Mutations in an antibody Fv modelled against a bacterial rhodanese domain-containing protein

The target is a bacterial rhodanese domain-containing protein, with the sequence: MKLGYTDVYCFRGGIPEWRSFSYPMVVNEASMKMRIKKLKPKKLAKLMKKTDIFVVDVRPKDFKRDSSFIIGSIHCPLLDLTERYHEFPKDKQIVLTDWAMRQSPLAAKYLINEGYPVIGVLKGGIERWKHDNLPVENR

The starting Fv, with heavy chain (HC) and light chain (LC) each numbered sequentially, is: VH: QVQLVQSGAEVKKPGSSVKVSCKASGGTFSKSRFSWVRQAPGQGLEWMGGILLIFGMRNYAQKFQGRVTITADESTSTAYMELSSLRSEDTAVYYCARLWKSRRGKPREYWGRGTLVTVSS VL: DIQMTQSPSTLSASVGDRVTITCRASEGVEYSVAWYQQKPGKAPKLLIYKASTLQSGVPSRFSGSRSGTEFTLTISSLQPDDFATYYCQQRASPPYTFGGGTKVEIK

All structures are predicted, and every effect on binding is computed from them rather than measured.

The first design carries HC F55G, replacing a CDR-H2 phenylalanine that rests against target L78, L81, T82, L106 and Y110. Its predicted binding is far worse than that of the parent sequence, which is retained. No reliable pose emerges. Glycine has no side chain, so the mutation probably leaves this largely hydrophobic, helical patch uncovered.

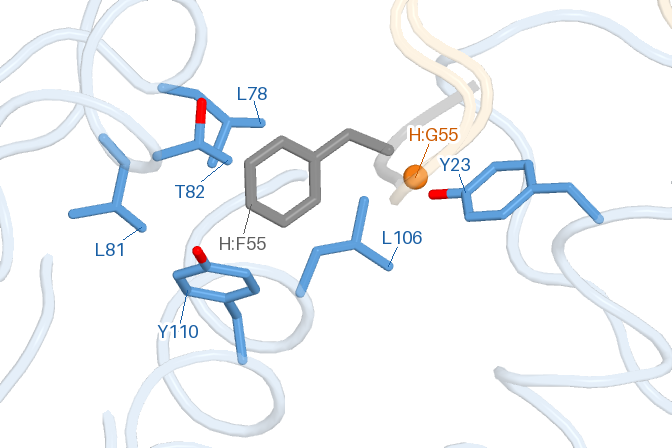
HC F55G laid onto the parent pose near target L78, L81, T82, L106 and Y110, with the old side chain gray, the new residue orange and the target blue. Throughout, dashed lines are the polar contacts of just the one model drawn; the text follows the consensus of the predictions, so the two can differ.

HC M57S changes a methionine in the same loop that lies against target L78 and L79. Should it be made, recognition of the target is expected to deteriorate sharply, and it is discarded. The complex cannot be modelled with confidence. A short, polar serine is presumably a poor partner for two leucines.

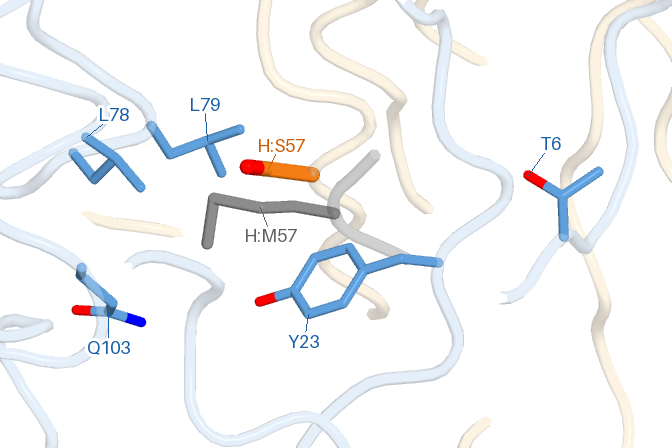
HC M57S with target L78, L79 and Q103.

The next design combines HC S30D with LC A92I. HC S30, in CDR-H1, has no stable contact, while LC A92, in CDR-L3, only grazes target K61. The pair is a predicted loss for binding and is not kept. Without a dependable pose, the loss cannot be assigned to the added charge or to the added bulk.

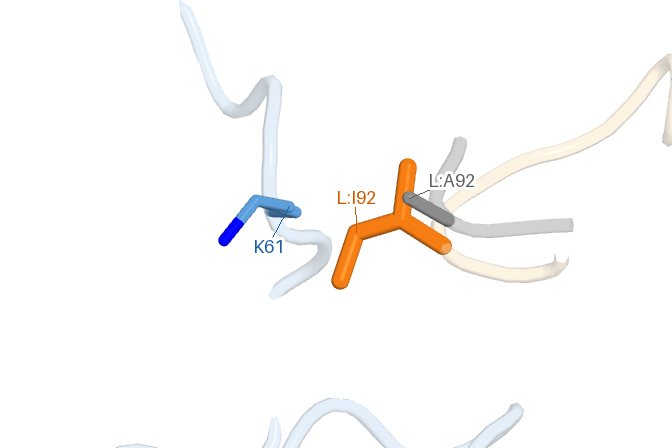
LC A92I beside target K61.

HC F55I returns to the phenylalanine that covers target L78, L81, T82, L106 and Y110. Modelled binding is much poorer than for the parent sequence, so the phenylalanine stays. Again the pose is uncertain. Together with the glycine result, this suggests that hydrophobicity alone is insufficient: a shorter, branched side chain probably cannot match the reach and flat face of the ring.

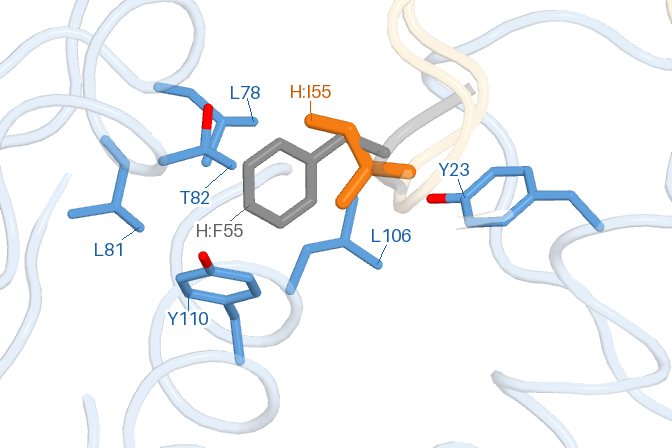
HC F55I laid onto the parent pose among target L78, L81, T82, L106 and Y110.

HC S30Y acts alone on the CDR-H1 serine, which makes no lasting contact. With this mutation, recognition is predicted to improve, and the design becomes the parent sequence. The pose shifts and the tyrosine brushes target N28. So light a contact hardly explains the gain, which may owe more to the altered seating of the Fv.

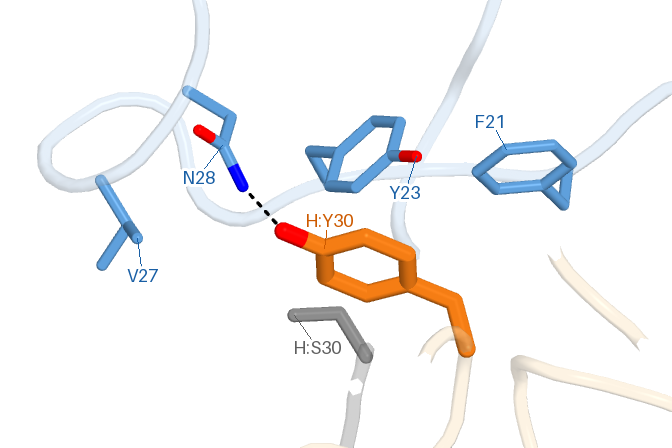
HC S30Y with target F21, Y23, V27 and N28.

LC Y96R replaces a CDR-L3 tyrosine in marginal contact with target L79. It is computed to be about neutral for binding and is not carried forward. The new arginine forms a salt bridge with target E83, as does HC R33. These pairings may merely repay the cost of removing water from the charged groups.

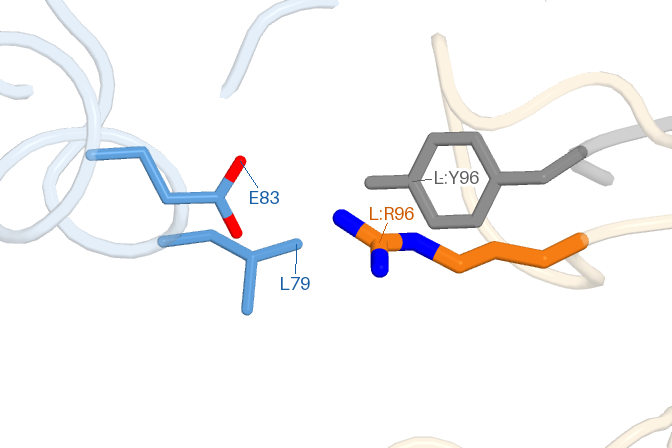
LC Y96R with target L79 and E83.

HC L53F/R104L alters one residue in CDR-H2 and one in CDR-H3, neither in steady contact with the target. Binding is predicted to fall far below that of the parent sequence, and both mutations are dropped. In a shifted pose, HC F53 skims target Y23 and P24, while HC L104 still has no partner. These contacts do not account for the loss, and neither mutation can be singled out.

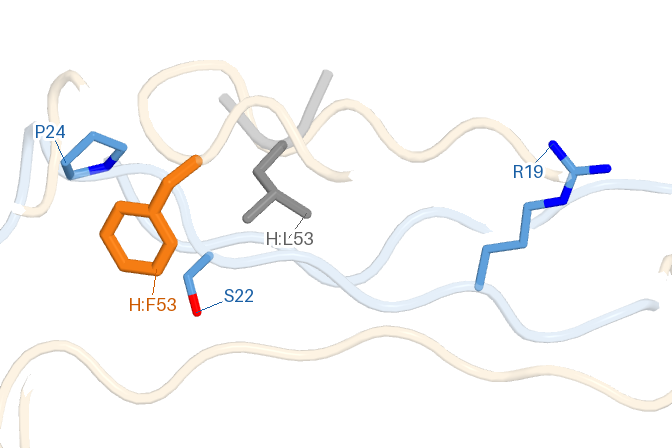
HC L53F near target R19, S22 and P24.

HC M57L revisits the methionine lying on target L78 and L79. Recognition is expected to continue essentially unaltered, and the parent sequence stands. The leucine meets the same two residues, while the pose moves and HC R33 gains a salt bridge with target E83. Given the serine result, this position appears to need a sizeable nonpolar side chain, though not methionine specifically.

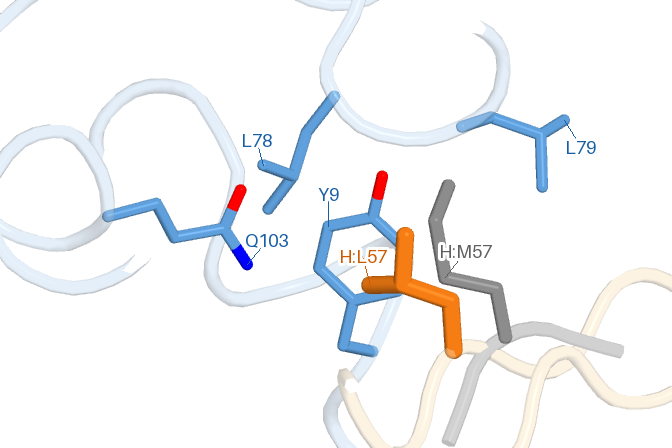
HC M57L with target Y9, L78, L79 and Q103.

HC Y30A trims the tyrosine that lightly touches target N28. It is a loss for modelled binding, so the tyrosine is retained. The pose changes, leaving the alanine just within reach of target V27. Tyrosine thus outperforms both serine and alanine in the predictions, perhaps because its bulk influences how the Fv sits, although its sparse contacts leave the reason open.

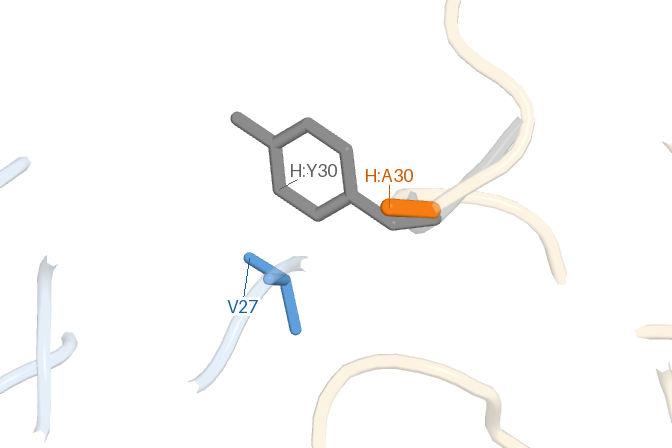
HC Y30A near target V27, with the parent Fv laid onto the new pose.

In HC R33G/G105I, the CDR-H1 arginine being replaced donates a hydrogen bond to the backbone of target L79, whereas the CDR-H3 glycine has no regular contact. Predicted binding is far weaker than for the parent sequence, and the design is set aside. It yields no trustworthy pose. Losing the hydrogen bond is a plausible cause, but a branched residue in place of glycine could also distort CDR-H3.

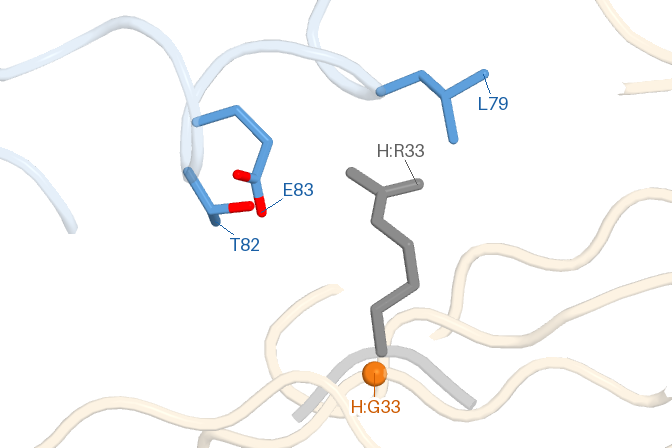
HC R33G laid onto the parent pose beside target L79, T82 and E83.

HC R33N/G105Y changes the same arginine, bonded to the target L79 backbone, and the same non-contacting glycine. Should both mutations be made, recognition is predicted to deteriorate severely, so neither is adopted. The pose is again unresolved. Asparagine can donate hydrogen bonds but is shorter and uncharged, and may not reach the target; the simultaneous loss of the glycine remains an alternative explanation.

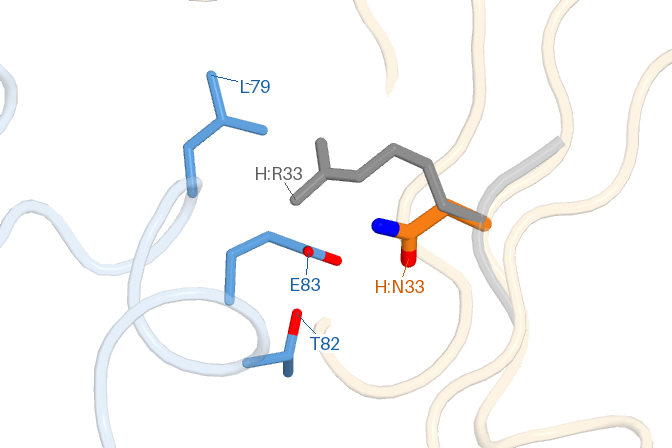
HC R33N laid onto the parent pose beside target L79, T82 and E83.

HC R33K/R58K exchanges two arginines for lysines. HC R33 bonds to the target L79 backbone, and HC R58, in CDR-H2, lies near the like charge of target R19. The combination is a computed loss for binding and is not retained. In the shifted pose, HC K33 pairs with target E83 in place of the backbone bond, and HC K58 both packs against and hydrogen bonds to target Y5. HC L99 and HC K101 also come to rest on target E83 and H86, respectively. More contacts need not mean better predicted binding. The guanidinium group at HC 33 may matter beyond its charge, although none of these three designs changes that position alone.

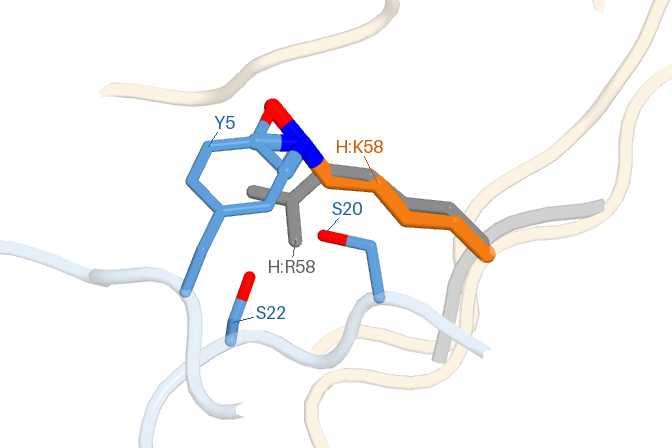
HC R58K near target Y5, S20 and S22, with the parent Fv laid onto the new pose.

LC S32R lengthens a CDR-L1 serine that has no consistent contact. Its modelled binding is better than that of the parent sequence, which it now replaces. The pose adjusts and the arginine forms a salt bridge with target D80. A long, basic side chain likely suits this acidic stretch of helix because it reaches a carboxylate that serine cannot.

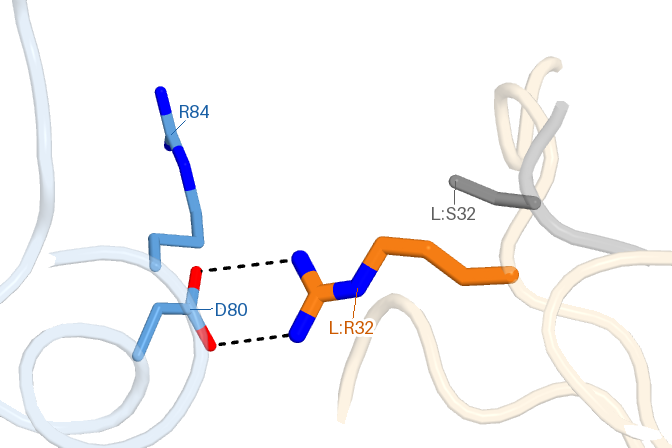
LC S32R with target D80 and R84.

HC K101V/P107A modifies CDR-H3, where the lysine packs against target E83 and forms a salt bridge with it, and the proline has no steady partner. With both mutations, recognition is expected to improve, and this design becomes the parent sequence. HC V101 keeps the packing on target E83 and adds a backbone hydrogen bond to target Y85, while HC A107 remains out of contact. As the pose shifts, HC R33 pairs with target E83, HC L99 packs against that glutamate, and HC R103 makes a backbone hydrogen bond to target Y85. The loop may settle more closely while another basic residue satisfies the glutamate, but the two mutations' contributions cannot be separated.

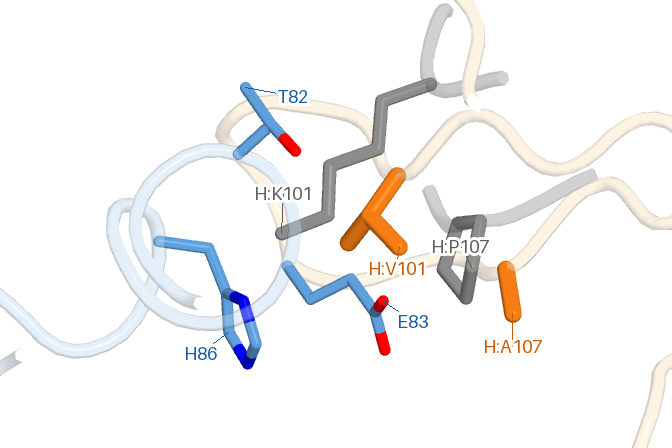
HC K101V/P107A near target T82, E83 and H86, with the parent Fv laid onto the new pose.

LC A92D puts an acid in place of the alanine that now grazes target K61 and D80. It is predicted to be roughly binding-neutral, and the alanine stays. The aspartate forms a salt bridge with target K61, but the one between LC R32 and target D80 disappears. One ion pair seems simply to be traded for another.

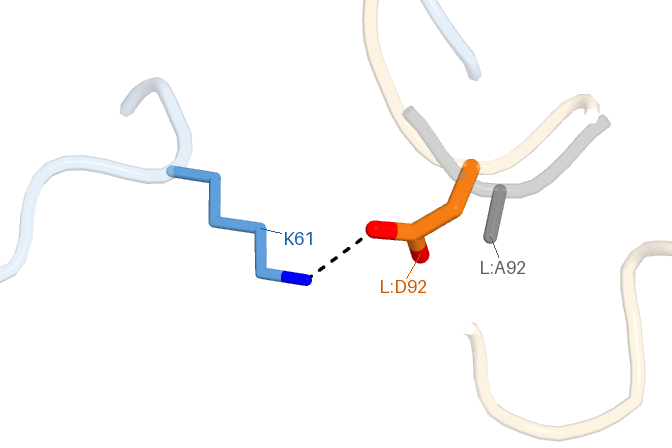
LC A92D beside target K61.

HC R103P replaces a well-connected CDR-H3 arginine, which makes backbone hydrogen bonds to target Y85 and K90, lies against target Y85, K90 and Y116, and bonds to the target E114 backbone. Computed binding is about equal to that of the parent sequence, which is kept. The proline retains only the packing on target Y85. LC R91 loses its salt bridge with target E83, while LC R32 is no longer close to the like-charged target R84. Relief of that repulsion or a stiffer loop may offset the losses, or the arginine's contacts may contribute little.

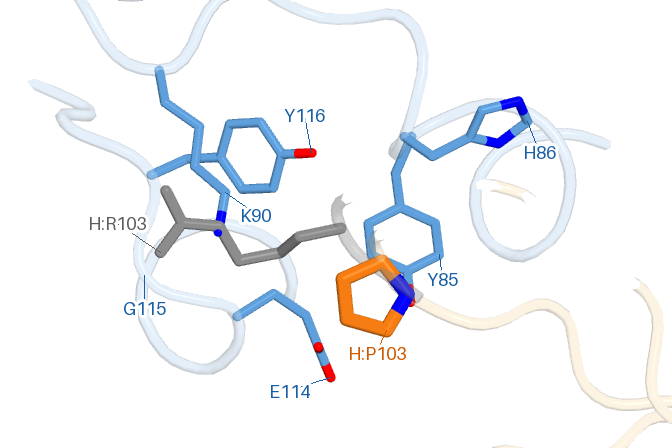
HC R103P with target Y85, K90, E114 and Y116.

The best design overall carries HC S30Y/K101V/P107A and LC S32R. It is predicted to bind far better than the starting Fv, with moderate confidence in the modelled interface. Its sequence is: VH: QVQLVQSGAEVKKPGSSVKVSCKASGGTFYKSRFSWVRQAPGQGLEWMGGILLIFGMRNYAQKFQGRVTITADESTSTAYMELSSLRSEDTAVYYCARLWVSRRGKAREYWGRGTLVTVSS VL: DIQMTQSPSTLSASVGDRVTITCRASEGVEYRVAWYQQKPGKAPKLLIYKASTLQSGVPSRFSGSRSGTEFTLTISSLQPDDFATYYCQQRASPPYTFGGGTKVEIK

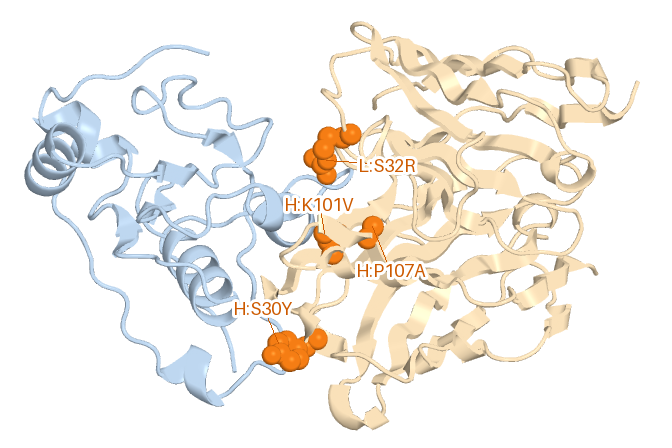
The whole complex, with the target pale blue, the Fv pale orange and the side chains that differ from the start as orange spheres.

Against this target, the predictions favor a hydrophobic CDR-H2 over the patch formed by target L78, L79, L81, L106 and Y110. Phenylalanine is preferred at HC 55 and methionine or leucine at HC 57, with HC L52, HC I54 and LC P94 completing the cover. Beside that patch, they favor basic residues facing target D80 and E83. These are arginine at LC 32 and probably at HC 33, which also bonds to the target L79 backbone, supported by LC R91. At the periphery, HC K31 pairs with target E114 and LC K50 bonds to target H86, though neither is tested by mutation. Tyrosine at HC 30 is favored for unclear reasons, as is HC V101 together with HC A107, in a loop whose backbone meets target Y85.

The predictions argue against glycine or isoleucine at HC 55, small residues at HC 57 or HC 30, the paired replacements involving HC R33, and the HC L53F/R104L and HC S30D/LC A92I combinations. Further salt bridges from LC 92 or LC 96 bring no predicted benefit, so a new charge pair is best judged by its effect on the whole interface.